Side-chain replacements in a nanobody directed at a bacterial Smr domain-containing protein

Target, a bacterial Smr domain-containing protein (possibly a single domain of it): MGLGRATFRHSRHSGIAAVSDPHPVPIGPEFDLHSFAPRDIPDVVDAYLQEAHALGLREVRLVHGRGIGVQRARVQQVLHAHPLVSSYRDDPRAHLGATLATLRD

Starting nanobody: QVQLQESGGGLVQAGGSLRLSCAASGITIRNSMVAWYRQTPGKQRERIAIIFRDGSINYVDSVKGRFTISRDDAKNTMYLQMNSLIPEDTAVYYCNLIYIANGRIGSFWGRGTQVTVSS

Here is the predicted structure of the unmutated complex.
């Protein structure tokens, strides 16, 4: 679980993914959600936003992938309701694969 | 290296109780979020209880008043006390740790423990 992988863009069927042991990843202005299972998204994004805000970051980029829009919608739903988020929008450079968020002071 | 290990599952009669434990190794649970999820065959895993970083606790309606999540940071263990069990509580139960410390974030899962409630 928490073990995902992208290849030529076709998933395989059992030999997924993240073949390395999961490890915590650094918190910075960009957060790549591909290493987290979809069920992790709401709580992981909440935790990331709180910690990014505490570190003084105010402009963050959440990479969730384009797909059919399910992960994008899930991420943006969290951002919409989050008390530390002042605004969010699609990253125009990512073809719906990432969301930019501004955190309040 | 990081492992979460659930224990305490099993077969129990309706109306009975079970206490699930989840011991973490290779990582501390201090200052992190801890949660319990459950999954029945053919359905998505659902979060049923969580302790947030600020210590606040949330439960889904179907378990409120019957289940209690707790943690013992000195033992690096989280728990789920399950009372007044009903057959609909039959599921695989998973613990989840969202680690947040030292400028890093991660999500870790246990392997799951089966709880079966017979009528």
């Amino acid at each position: 679980m928490g073990l995902g992988r992208a290849t030529f863009r076709h998933s395989r069927h059992s030999g997924i993914a993240a073949v390395s042991d999961p490890h915590p990843v650094p918190i910075g202005p960009e957060f790549d959600l591909h290493s987290f299972a979809p069920r992790d998204i709401p709580d992981v994004v909440d935790a990331y936003l709180q910690e990014a805000h505490a570190l003084g970051l105010r402009e963050v980029r959440l990479v969730h992938g384009r797909g059919i829009g399910v992960q994008r919608a899930r991420v943006q739903q969290v951002l919409h309701a989050h008390p530390l988020v002042s605004s969010y929008r699609d990253d125009p450079r990512a073809h719906l694969g990432a969301t930019l968020a501004t955190l309040r002071d | 290296q990081v492992q979460l290990q659930e224990s305490g599952g099993g077969l129990v009669q309706a109306g009975g109780s079970l206490r699930l434990s989840c011991a973490a190794s290779g990582i501390t649970i201090r200052n992190s979020m801890v949660a319990w999820y459950r999954q029945t065959p053919g359905k998505q895993r659902e979060r049923i209880a969580i302790i947030f970083r600020d210590g606040s606790i949330n439960y889904v309606d179907s378990v409120k008043g019957r289940f209690t999540i707790s943690r013992d940071d000195a033992k690096n263990t989280m728990y789920l006390q399950m009372n007044s069990l009903i057959p609909e509580d039959t599921a695989v139960y998973y613990c989840n740790l969202i680690y947040i410390a030292n400028g890093r974030i991660g999500s870790f899962w246990g392997r799951g423990t089966q709880v079966t409630v017979s009528s």

Residues are numbered sequentially along each chain, without an antibody numbering scheme. All structures and outcomes were computed rather than measured, so the effects on binding, however plausible, remain predictions.

The site comprised a target loop running from Ser20 to Ile27, the hydrophobic Phe31 and Phe36, and a helical surface on which Asp40, Asp43, Asp46 and Glu51 lay alongside Val44, Ala47 and Tyr48. The starting nanobody laid its CDR3 along the loop and against the helix, with further contacts from CDR1, CDR2 and the framework. Each round tested one replacement in the nanobody against the working design, the best obtained up to that point.

In round 1, Y99R in CDR3 was predicted to improve binding. Tyr99 had rested against target Pro24, whereas Arg99 made no lasting contact with the target, and the nanobody's Phe108 also lost its packing on Pro22 and Pro24. The contacts did not explain the gain, although added positive charge may have suited the acidic site. Y99R entered the working design.

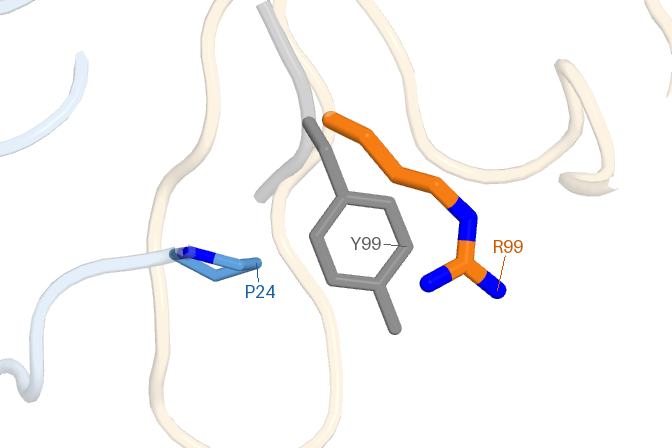
Y99R near target Pro24, with the old side chain in gray, the new one in orange and target residues in blue. Only one of the repeated predictions is pictured each time, with dashes for its possible hydrogen bonds; some don't hold up in repeat predictions, and the text doesn't count them.

In round 2, predicted binding of the target deteriorated sharply after R53Q in CDR2. Arg53 had formed a salt bridge with target Glu51, and with Gln53 the nanobody could not be placed reliably. Glutamine can donate hydrogen bonds but is shorter and uncharged, which suggested that the charge pairing mattered. Arg53 was retained.

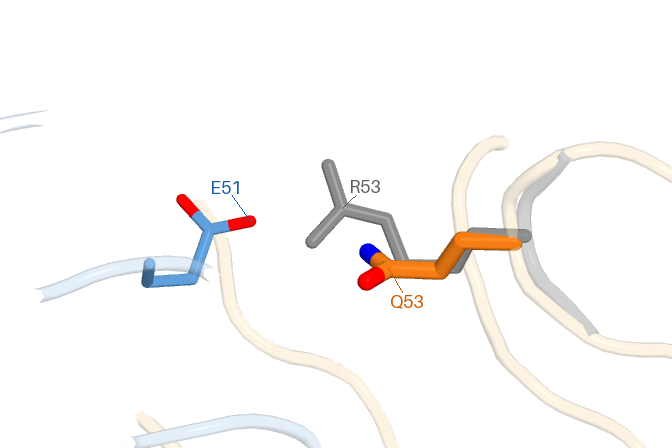
R53Q and target Glu51, with the variant laid onto the earlier design's pose.

In round 3, I100L in CDR3 was predicted to weaken binding greatly. Ile100 had packed against target Ala47 and Glu51. Leu100 kept only the Glu51 contact, while the nanobody's Met33 came to touch Ala47. Moving the side-chain branch one carbon outward may have spoiled the fit against the helix, though the contact changes were small for so large an effect. The replacement was dropped.

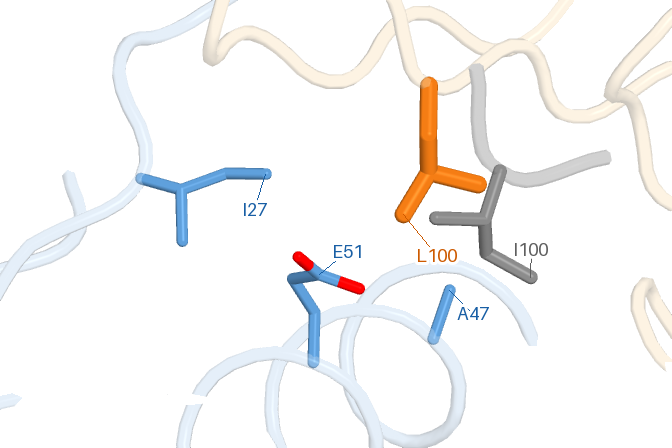
I100L with target Ile27, Ala47 and Glu51.

In round 4, I50N in CDR2 was expected to impair binding severely. Ile50 had only grazed target Asp43; Asn50 held no persistent contact, and the nanobody shifted on the target. So marginal a contact was unlikely to account for the loss, and the isoleucine may instead have supported neighboring nanobody side chains. Ile50 was kept.

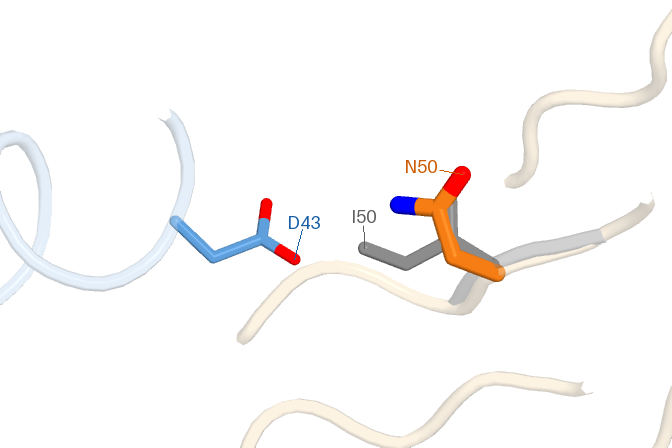
I50N and target Asp43, with the old binder laid onto the new pose.

In round 5, computed binding was much poorer after G103D in CDR3. Gly103 had hydrogen-bonded, backbone to backbone, with target Ile27, and the variant gave no dependable binding geometry. Glycine permits conformations that other residues disfavor, so aspartate may have distorted the loop, besides bringing negative charge toward an acidic surface. The working design kept its glycine.

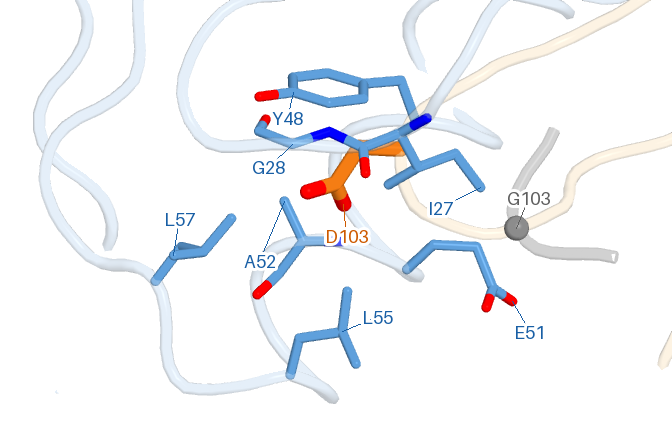
G103D, laid onto the earlier design's pose, with target residues including Ile27, Tyr48 and Glu51.

In round 6, I105F in CDR3 greatly weakened predicted binding. Ile105 had made a backbone hydrogen bond with target Val25 and nestled among Ile27, Phe31, Ala47 and Tyr48. With Phe105 the position of the nanobody became uncertain. The rigid ring presumably did not match a hydrophobic pocket that accommodated the compact isoleucine, and it was not adopted.

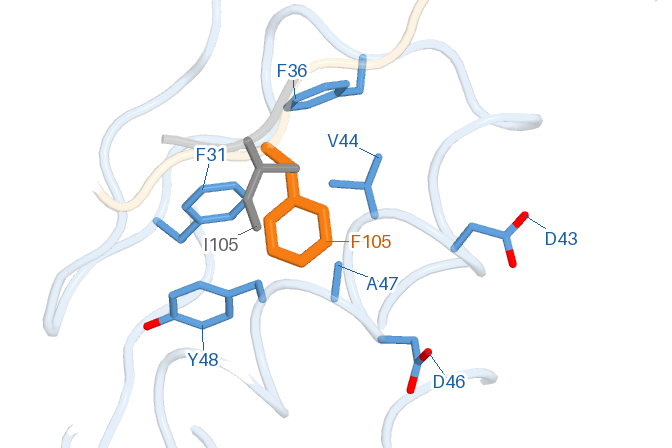
I105F, laid onto the earlier design's pose, with target residues including Phe31, Phe36, Val44, Ala47 and Tyr48.

In round 7, R104S in CDR3 was predicted to cause a large loss of binding. Arg104 had lain along target Pro24, Val25 and Pro26 and hydrogen-bonded to the backbone of Pro24. Ser104 touched only Pro24, and the binding position moved. Serine was apparently too short to cover the proline-rich stretch or supply the same hydrogen bond. Arg104 stayed.

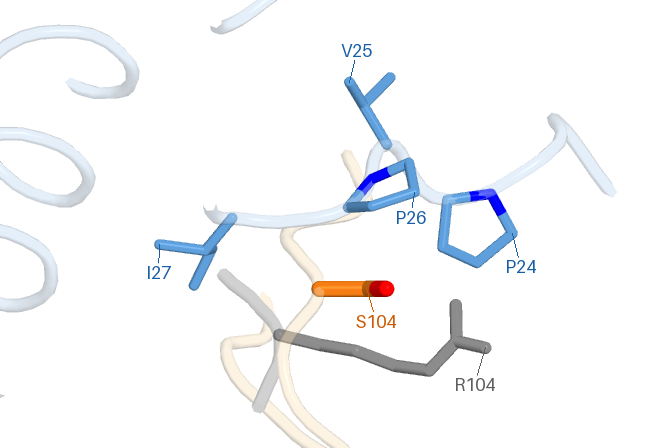
R104S beside target Pro24, Val25, Pro26 and Ile27.

In round 8, modelled binding fell steeply after R53L in CDR2. Leucine could not reproduce the salt bridge from Arg53 to target Glu51, and no trustworthy complex emerged. Since polar glutamine had fared similarly, the likeliest common cause was loss of the long, positively charged side chain. The working design was unchanged.

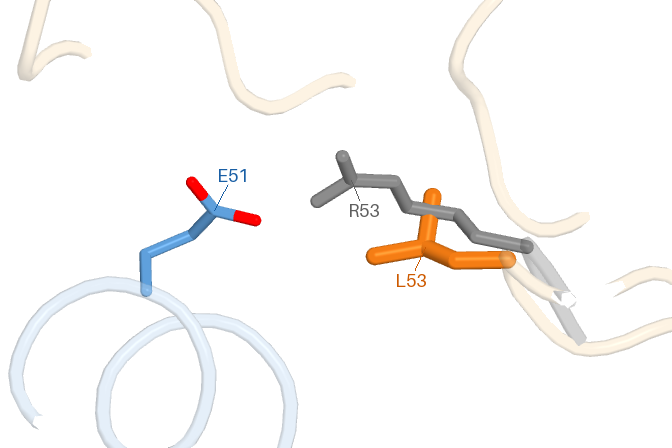
R53L and target Glu51, with the variant laid onto the earlier design's pose.

In round 9, R104D in CDR3 was expected to weaken binding substantially. In place of the arginine's packing on target Pro24 to Pro26 and its hydrogen bond, the variant offered no well-defined interface. Aspartate is short, like serine, and its carboxylate cannot donate a hydrogen bond to a backbone carbonyl; the reversed charge may have added to the penalty. It was discarded.

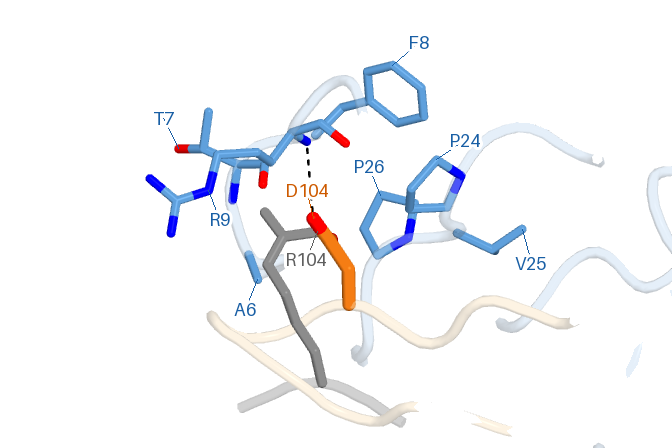
R104D with target Pro24, Val25 and Pro26 and the segment from Ala6 to Arg9.

In round 10, N96D at the base of CDR3 heavily impaired modelled binding. Asn96 had sat at the edge of contact with target Asp40 and Asp43, and the Asp96 variant could not be positioned with confidence. The two side chains are nearly identical in size, which pointed to repulsion from the target's carboxylates. Asn96 was retained.

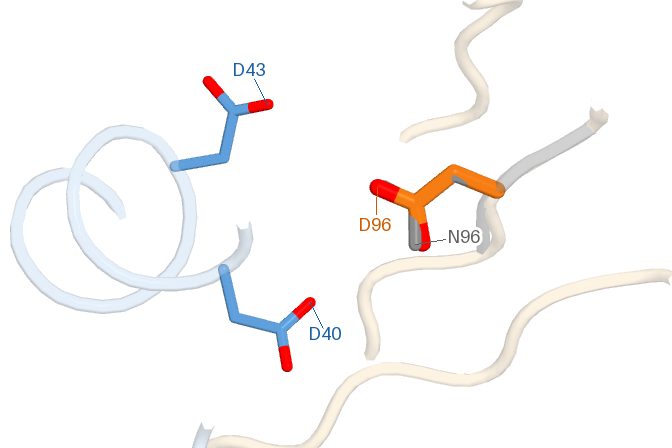
N96D near target Asp40 and Asp43, with the variant laid onto the earlier design's pose.

In round 11, predicted binding deteriorated greatly after I105L in CDR3. Leu105 preserved the backbone hydrogen bond with target Val25 and the packing on Ile27, Phe31, Ala47 and Tyr48, and also reached Phe36 and Val44. However, the nanobody shifted, and its Ile98 lost contact with Val44. Together with the phenylalanine result, this suggested that the pocket selected for shape as well as hydrophobicity. Ile105 remained.

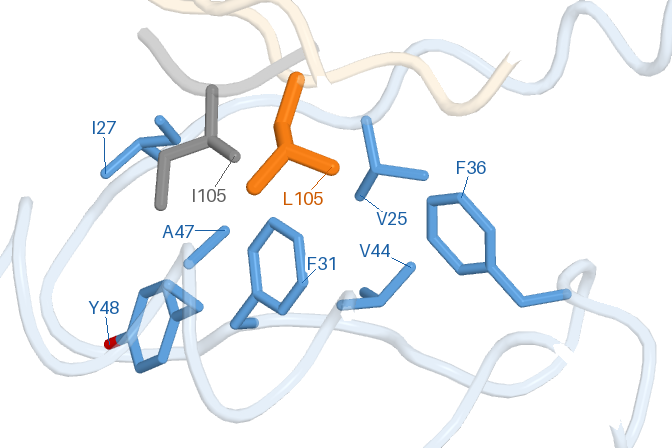
I105L among target Val25, Ile27, Phe31, Phe36, Val44, Ala47 and Tyr48.

In round 12, M33R in CDR1 greatly strengthened predicted binding. Met33 had simply packed against target Asp43. Arg33 formed salt bridges with Asp43 and Asp46, hydrogen-bonded to the Asp43 backbone, and packed on Asp46 and Ala47. Elsewhere in the nanobody, Phe108 regained target Pro22 and Ile100 lost Ala47. The gain plausibly came from exchanging a neutral side chain for a cation able to span neighboring acidic residues on the helix. M33R joined Y99R in the working design.

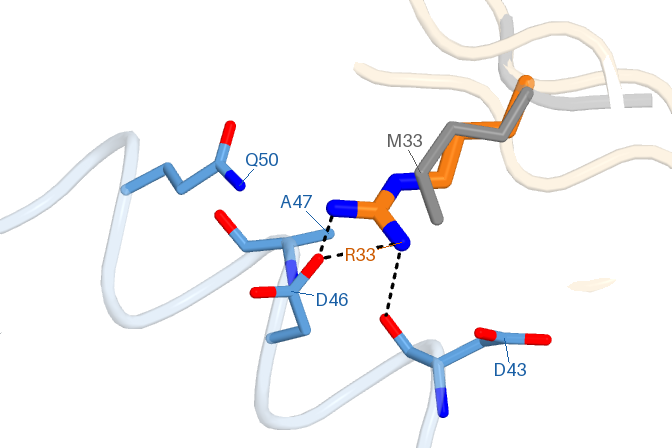
M33R with target Asp43, Asp46, Ala47 and Gln50.

In round 13, I105L, now tested alongside Arg33, was predicted to impair binding severely. Leu105 packed on target Phe31, Phe36, Val44, Ala47 and Tyr48, but lost the isoleucine's contact with Ile27 and its backbone bond to Val25. As the nanobody shifted, its Gly103 switched backbone partner from Ile27 to Val25, Arg104 let go of Pro24, and Trp109 gained packing on Asp40. Leucine thus seemed to push CDR3 out of register with the target loop, and it was again set aside.

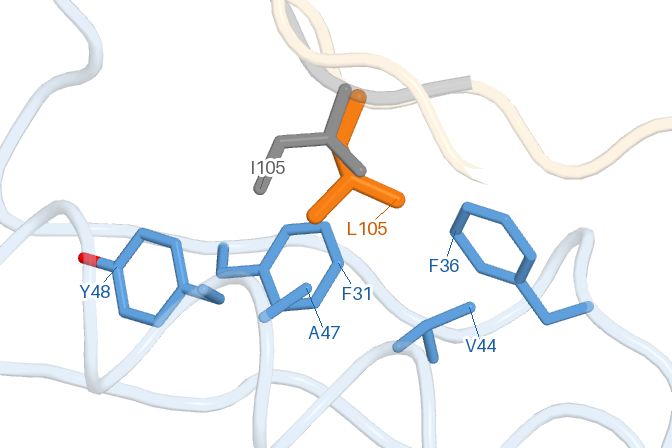
I105L with target Phe31, Phe36, Val44, Ala47 and Tyr48, with the old binder laid onto the new pose.

In round 14, computed binding remained comparable after F108V in CDR3. Phe108 had packed on target Pro22, whereas Val108 packed on Asp21. One peripheral loop contact apparently stood in for another, so the aromatic ring seemed dispensable. With no clear advantage from valine, Phe108 was kept.

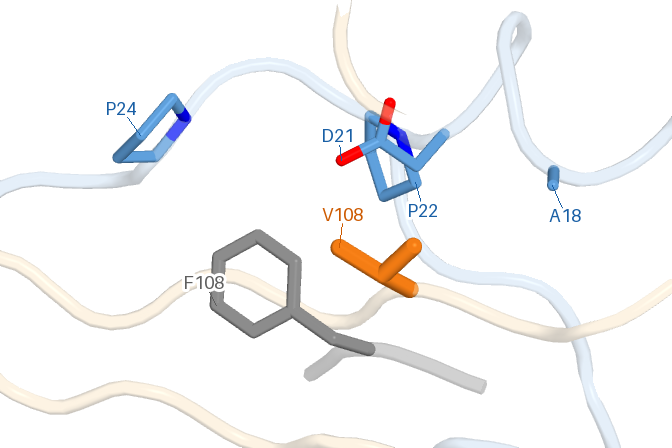
F108V with target Ala18, Asp21, Pro22 and Pro24.

In round 15, I50R in CDR2 was predicted to weaken binding. Where Ile50 had only brushed target Asp43, Arg50 formed a salt bridge with it. The nanobody moved, however, and its Arg33, though now packed on Asp43, lost the hydrogen bond to that residue's backbone and both the salt bridge and packing with Asp46. The arginines may have competed for the same acidic patch. As asparagine had also displaced the nanobody, Ile50 appeared to help set the binding geometry, and it was retained.

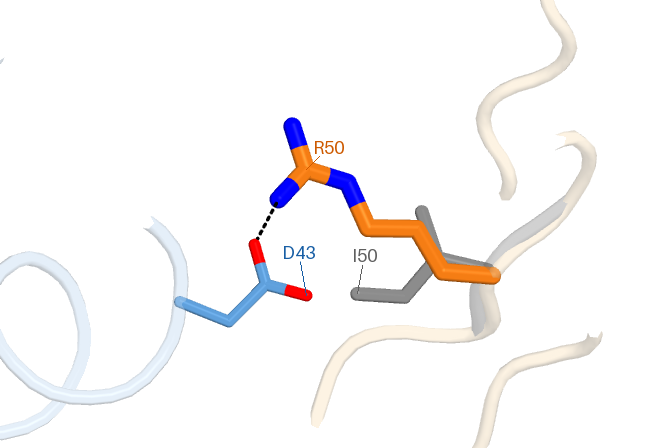
I50R and target Asp43, with the old binder laid onto the new pose.

In round 16, R104Q in CDR3 was expected to impair binding. Gln104 kept the arginine's packing on target Pro24, Val25 and Pro26 but lacked its hydrogen bond to the Pro24 backbone, and the nanobody shifted. The loss was milder than those seen with serine and aspartate in the earlier background, suggesting that length supplied part of the benefit and the guanidinium group the rest. The replacement was not carried forward.

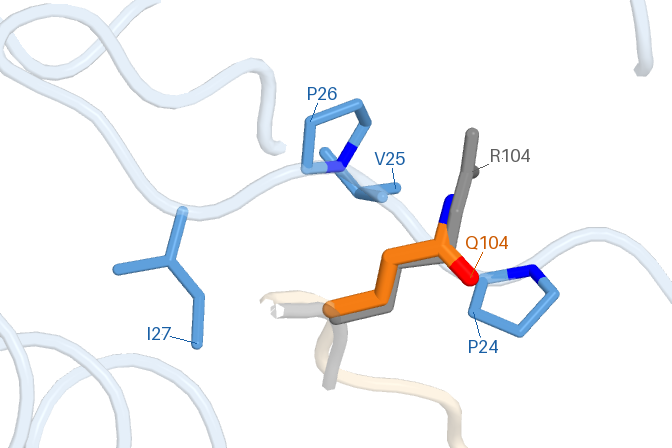
R104Q beside target Pro24, Val25, Pro26 and Ile27.

The best design overall carried M33R and Y99R. It was predicted to bind far better than the starting nanobody, and its interface was modelled with confidence.

Final nanobody: QVQLQESGGGLVQAGGSLRLSCAASGITIRNSRVAWYRQTPGKQRERIAIIFRDGSINYVDSVKGRFTISRDDAKNTMYLQMNSLIPEDTAVYYCNLIRIANGRIGSFWGRGTQVTVSS

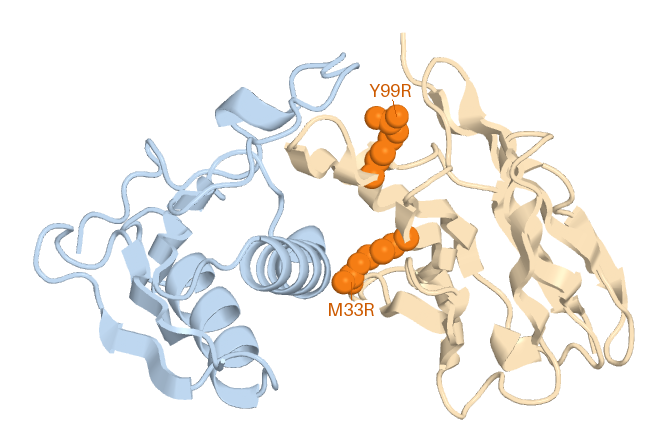
The final complex, with the target in pale blue, the nanobody in pale orange and the side chains that differ from the start as orange spheres.

Taken together, the predictions favored long, positively charged side chains facing the target's acidic helix, with nanobody Arg33 spanning Asp43 and Asp46 and Arg53 pairing with Glu51. Along the target loop they favored Gly103 for backbone pairing with Ile27, Arg104 to cover Pro24 to Pro26 and donate a hydrogen bond, and the β-branched Ile105 in the pocket formed by Ile27, Phe31, Ala47 and Tyr48. Isoleucine was also preferred at nanobody positions 50 and 100, and arginine over tyrosine at 99, while position 108 tolerated valine. The nanobody's Tyr37 and Arg47 engaged target Asp43, Ser107 and Trp109 engaged Asp40, and Gln1 and Val2 reached Asp21, although none of these was varied.

The predictions disfavored aspartate at nanobody positions 96, 103 and 104, neutral residues at 53, shorter side chains at 104, leucine at 100 or 105, and an aromatic ring at 105. They also argued against crowding another arginine onto target Asp43 from position 50, where a new salt bridge came at the expense of existing ones and of the binding geometry.